Side-chain swaps in a minibinder against ribosomal protein uS9

The target is the bacterial small ribosomal subunit protein uS9: MNNTKELKTGRRKTSVATVALAKGNGVITVNAKSLDEYFGNHARCKAAVKAPLVVTNLEKEYDVTAKVVGGGVSSQAGALRHAIARSLAVISEDLKKAVKKAGYLTRDPRMVERKKPGQPGARKRFQFSKR

The starting binder: GHEKMIARMAIKVLKELKRKIKGESKRERENANVIIDLAIEVLEKGKVSLEYALKMYILSFEDIEKDSSKKMKKLIKKAVKKLKKLLRKHRRLA

All structures and binding outcomes here come from computation, and none has been measured.

The first candidate makes two swaps in the binder, V34->W and L59->S. V34, on helix 2, sits against the target's strand residues V16, K67, V68 and V69, while L59, on helix 3, only grazes target R86 and V90. It ranks far worse than the starting design, which remains the parent, and the model cannot place it reliably. Tryptophan may be too large for the valine's seat, though serine could also have weakened helix 3.

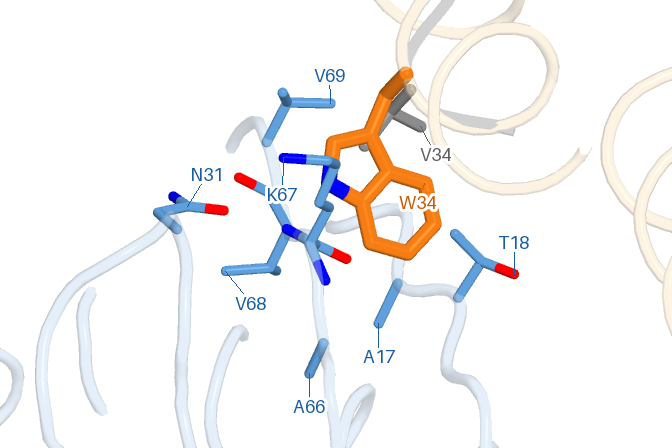
V34->W overlaid on the parent's pose near target K67, V68 and V69, with the old side chain gray, the new one orange and target residues blue. The close-ups each come from a single predicted structure, whose polar contacts are dashed; the text counts only contacts that most of the models share.

Next come L38->H and Y57->F. The leucine, on helix 2, lies across target T18, V19 and K67, and the tyrosine, on helix 3, hydrogen-bonds to the backbone of target V19. This pair ranks better and becomes the parent. H38 keeps the leucine's contacts, reaches A20, and hydrogen-bonds to T18 and to both the side chain and backbone of T65. F57 has no lasting hold on the target, but binder E41 gains a salt bridge to K67 and binder V42 meets A20. Histidine plausibly suits a strand surface lined with threonine hydroxyls, although the two swaps share the credit.

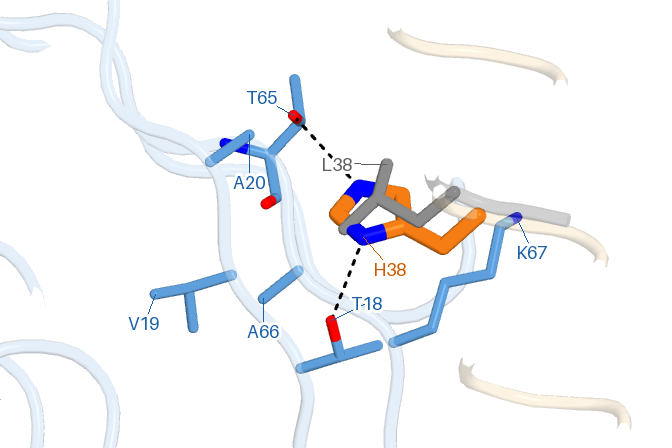
L38->H beside target T18, V19, A20, T65 and K67.

R27->K and H38->F follow, both on helix 2. R27 brushes the target's loop at K13 and T14, and H38 makes the hydrogen bonds to T18 and T65. The candidate ranks far worse. K27 makes no stable contact, and F38 covers the histidine's patch without bonding to it. Binder Y52 and S60 pick up contacts, while V34, V42 and M56 lose some. The likeliest cost is a nonpolar ring covering hydroxyls it cannot satisfy.

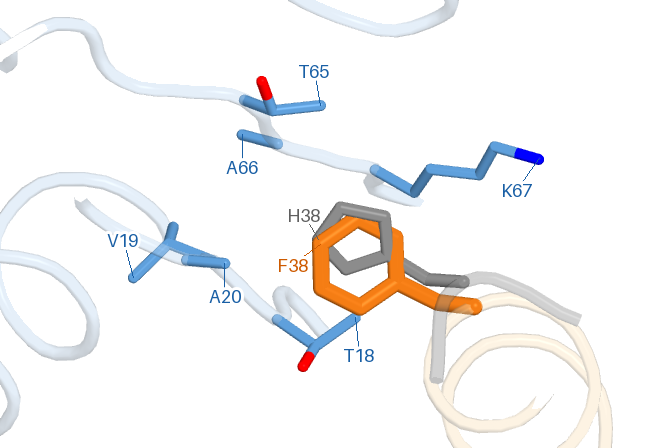
H38->F against target T18, V19, A20, T65 and K67.

Another candidate returns the threonine-bonding histidine to leucine, H38->L, and adds H90->N on helix 4, where the old residue has no regular contact with the target. It ranks worse than the parent. N90 also stays clear, while L38 touches T18, V19, T65 and K67 but gives up the hydrogen bonds and A20. Binder I35 shifts from target V16 to T18, and V42 and M56 lose contacts. Since position 90 is away from the interface, the histidine at 38 probably accounts for the difference.

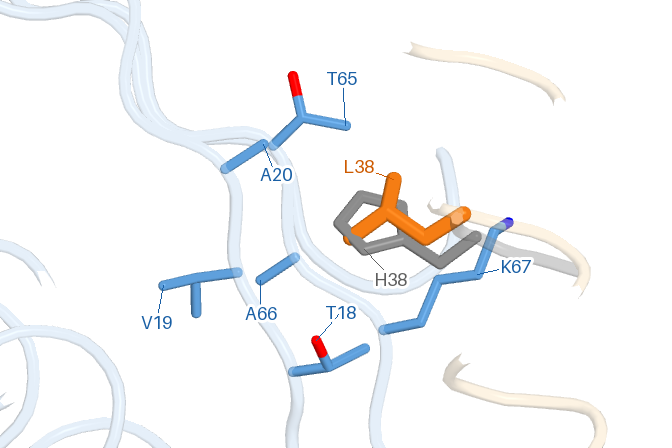
H38->L among target T18, V19, A20, T65 and K67.

On helix 3, Y52->F is paired with K55->E. Y52 nestles among target L21, S87, V90 and I91, where a strand meets a helix, and K55 leans on V90. The result ranks far worse, with no dependable bound arrangement. Removing a hydroxyl looks mild, particularly as Y52 shows no hydrogen bond to the target in this parent, but its effect cannot be separated from the charge reversal at 55.

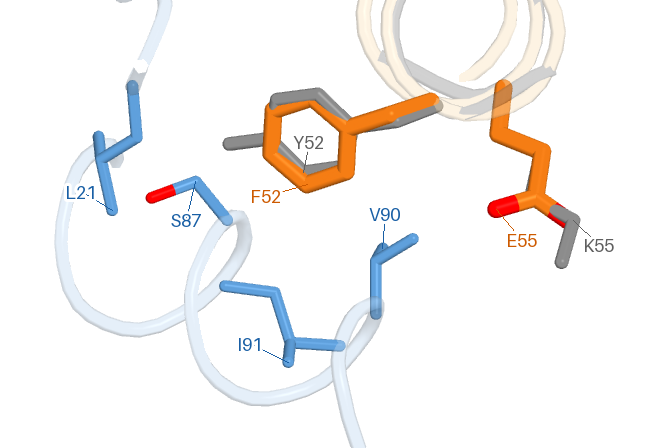
Y52->F and K55->E overlaid on the parent's pose near target L21, S87, V90 and I91.

Y52->R changes only the tyrosine that fills that site between target L21 and I91. This candidate ranks far worse, and its position on the target is uncertain. The site is largely hydrophobic, so a flexible, charged side chain is probably a poor substitute for a broad aromatic ring.

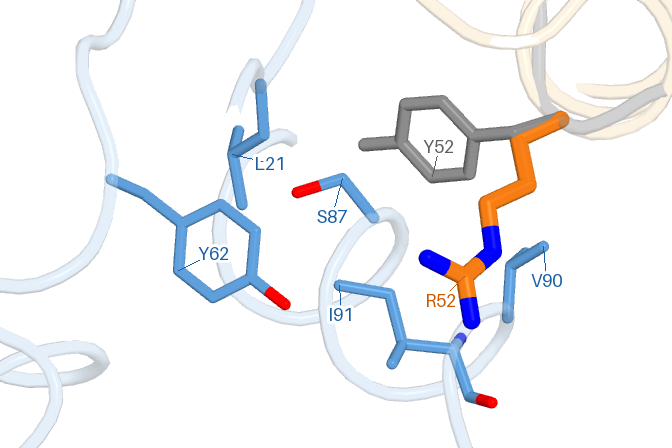
Y52->R overlaid on the parent's pose, with target L21, Y62, S87, V90 and I91.

E30->W is another single swap, at a helix 2 glutamate that just skims target V69. It ranks far worse than the parent. The tryptophan does settle against V69, while binder V34 loses touch with target V68. The bulky ring may nudge its neighbor out of place, but so small a change in contacts does not really explain so large a drop.

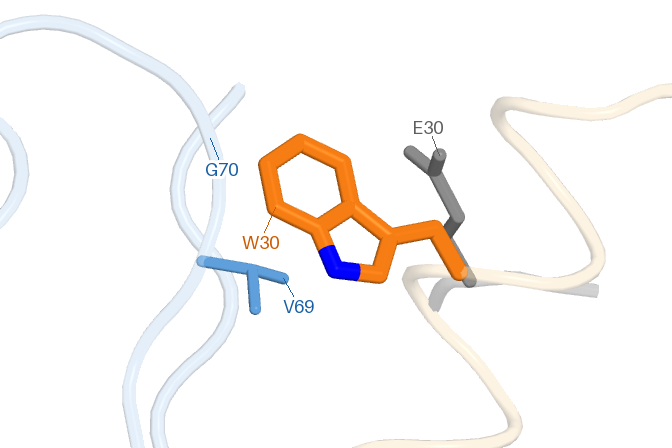
E30->W next to target V69 and G70.

The next candidate combines R27->P with L59->K. R27 is in glancing contact with target K13 and T14, and L59 rests on target R86 in this parent. The ranking is far worse, and no trustworthy complex emerges. Either swap could be responsible: proline lacks the backbone NH that a helix relies on, and lysine brings positive charge up to an arginine.

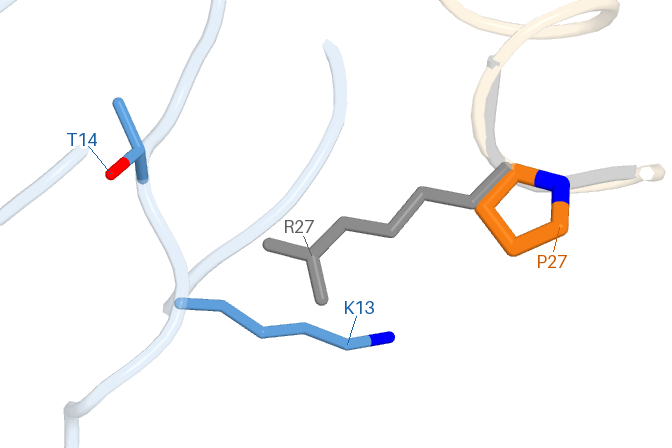
R27->P overlaid on the parent's pose near target K13 and T14.

V42->T and Y52->H are tried together. The valine, on helix 2, touches target A20, and the tyrosine occupies its site among L21, S87, V90 and I91. This candidate ranks far worse and cannot be positioned with confidence. Both swaps make a nonpolar contact more polar, which may be the trouble. Whatever histidine offers beside threonines need not transfer to this greasier site.

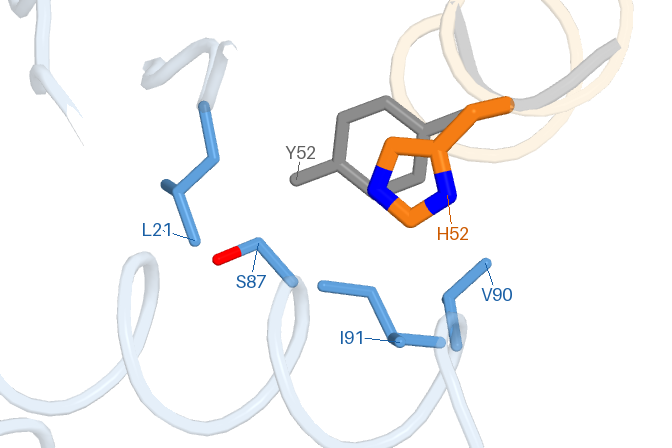
Y52->H overlaid on the parent's pose among target L21, S87, V90 and I91.

M56->I replaces a helix 3 methionine that lies along the target helix at R86, S87 and V90. On its own, this swap ranks better, and it is carried forward. I56 keeps V90 and now meets A20 on the strand, and binder Y52 gains a hydrogen bond to the backbone of S87. A shorter, branched and less flexible side chain seems to fit more snugly between the target's strand and helix.

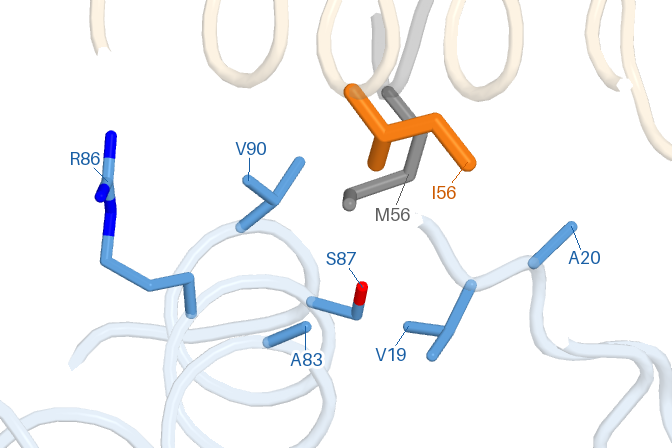
M56->I with target A20, R86, S87 and V90.

In this new parent, H38->F is made alone, at the histidine that bonds to target T18 and T65. The candidate ranks far worse, and the model finds no convincing way to seat it. Here the loss belongs to position 38 alone. A ring is evidently not enough, and histidine's polar nitrogens or smaller size probably matter.

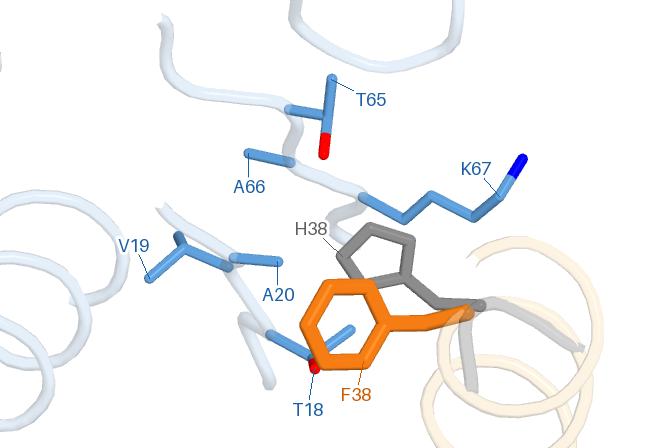
H38->F overlaid on the parent's pose at target T18, V19, A20, T65 and K67.

N31->R then accompanies H38->L. N31, on helix 2, touches target V16, and H38 again starts out bonded to the two threonines. The pair ranks worse. R31 still touches V16, and L38 loses the hydrogen bonds and A20 as before. Binder V48 picks up target A22, but I35 leaves V16 and the salt bridge from binder E41 to K67 disappears. Arginine may contribute, yet the pattern fits a preference for hydrogen bonding at 38, with leucine apparently tolerated more readily than phenylalanine.

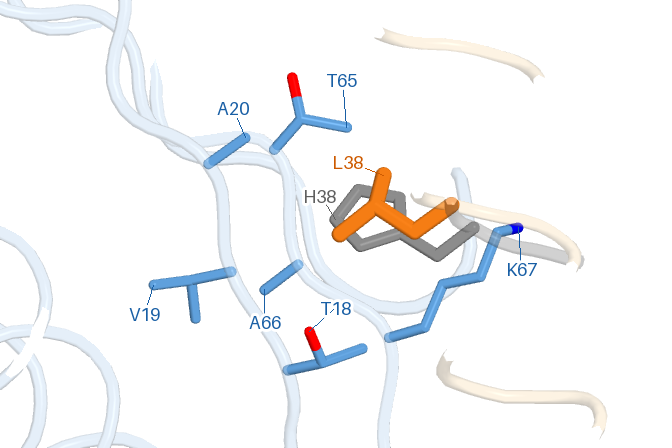
H38->L facing target T18, V19, A20, T65 and K67.

Two helix 3 swaps come next, S60->D and D63->V. The serine hardly reaches target T18, and the aspartate forms a salt bridge with target R86. This candidate ranks better and takes over as parent. D60 now makes the bridge to R86 while touching and hydrogen-bonding to T18, and V63 lies against R86 and R107. Binder Y52 gains a bond to the L21 backbone, although V34 loses V68 and H38 loses its bond to the T65 side chain. In effect, the negative charge moves one helical turn to a spot where it can serve two partners. That is a plausible source of the gain, but neither swap is tested alone.

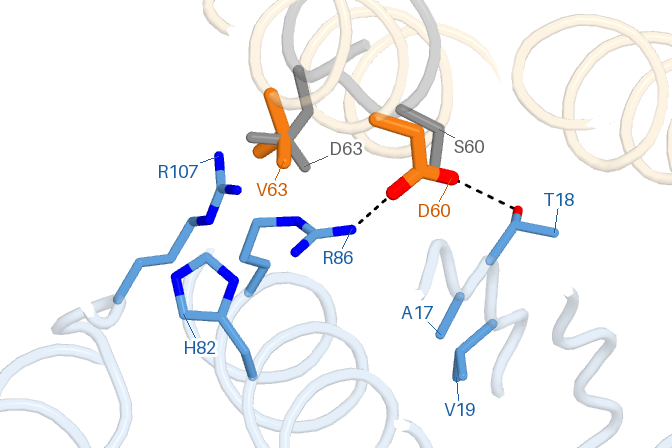
S60->D and D63->V near target T18, H82, R86 and R107.

N31->K is combined with V48->D. N31 contacts target V16, and V48, in the loop between helices 2 and 3, contacts target A22. The candidate ranks far worse, leaving the binder's placement unresolved. Each swap sets a charge against a small hydrophobic residue, so either or both could be costly.

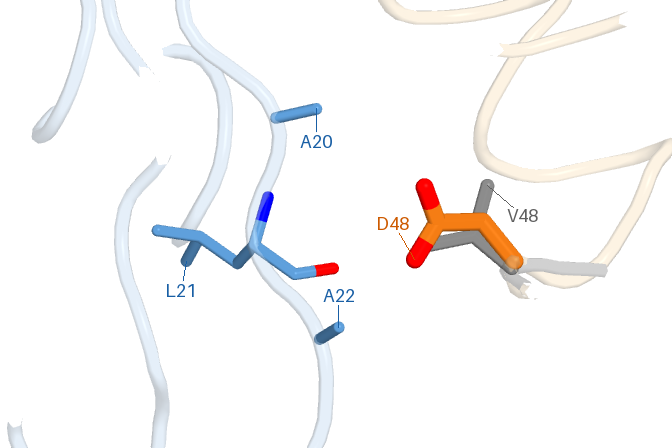
V48->D overlaid on the parent's pose beside target A20, L21 and A22.

R27->Y and D60->Y each remove a polar link, since R27 hydrogen-bonds to target T14 in this parent and D60 joins target T18 and R86. Together they rank far worse, and the predicted complex is unreliable. Tyrosine at 60 cannot form the salt bridge and may crowd the site, though the change at 27 could matter too.

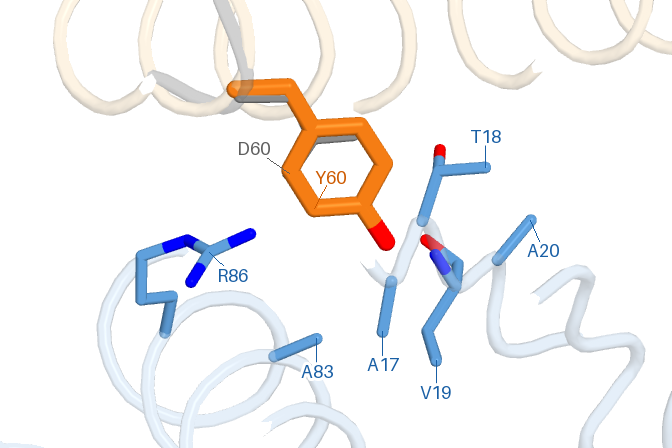
D60->Y overlaid on the parent's pose near target T18, V19, A83 and R86.

R27->H and D60->E alter the same links, to target T14 and to target T18 and R86. This candidate also ranks far worse, with no settled binding mode. Glutamate keeps the charge, so its extra methylene may spoil the geometry, or the shorter histidine may miss T14. Because both variants of D60 also replace R27, the cause stays open.

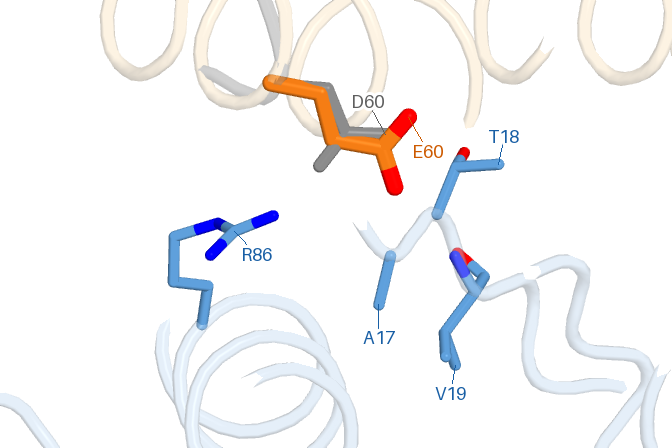
D60->E overlaid on the parent's pose near target A17, T18, V19 and R86.

The best design overall carries L38->H, Y57->F, M56->I, S60->D and D63->V. It ranks far better than the start, and its interface is predicted with confidence.

Its sequence: GHEKMIARMAIKVLKELKRKIKGESKRERENANVIIDHAIEVLEKGKVSLEYALKIFILDFEVIEKDSSKKMKKLIKKAVKKLKKLLRKHRRLA

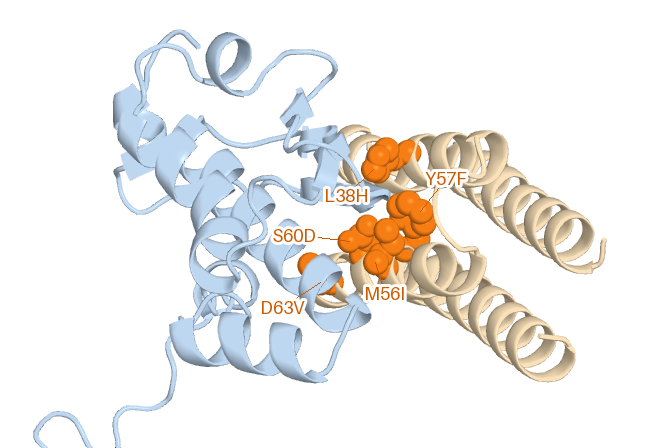
The final complex, with the target pale blue, the binder pale orange and the side chains that differ from the start as orange spheres.

The predictions favor a binder that lays helix 2 across the target's strands and fits helix 3 between strand and helix. Along helix 2, the binder's modestly sized N31, V34 and I35 cover target V16, with V34 extending to K67 and V69. Position 38 calls for a compact hydrogen-bonding ring, histidine, facing T18 and T65. The hydrophobic stretch from target A20 to A22, with V90 and I91, is best met by valine at 48, tyrosine at 52 and isoleucine at 56. Around the target's arginines, the favored arrangement is a short acid at 60 linking T18 and R86, valine at 63, and D67 paired with R107. R27, bonded to target T14, and K55, against target V90, are worth keeping, although neither is tested alone.

The clearest things to avoid in the binder are phenylalanine at 38, arginine at 52 and tryptophan at 30, each of which lowers predicted binding sharply by itself. On the weaker evidence of paired swaps, the predictions also discourage bulk at 34, leucine at 38, new charges against the target's small hydrophobic residues, proline in helix 2 and longer side chains at 60.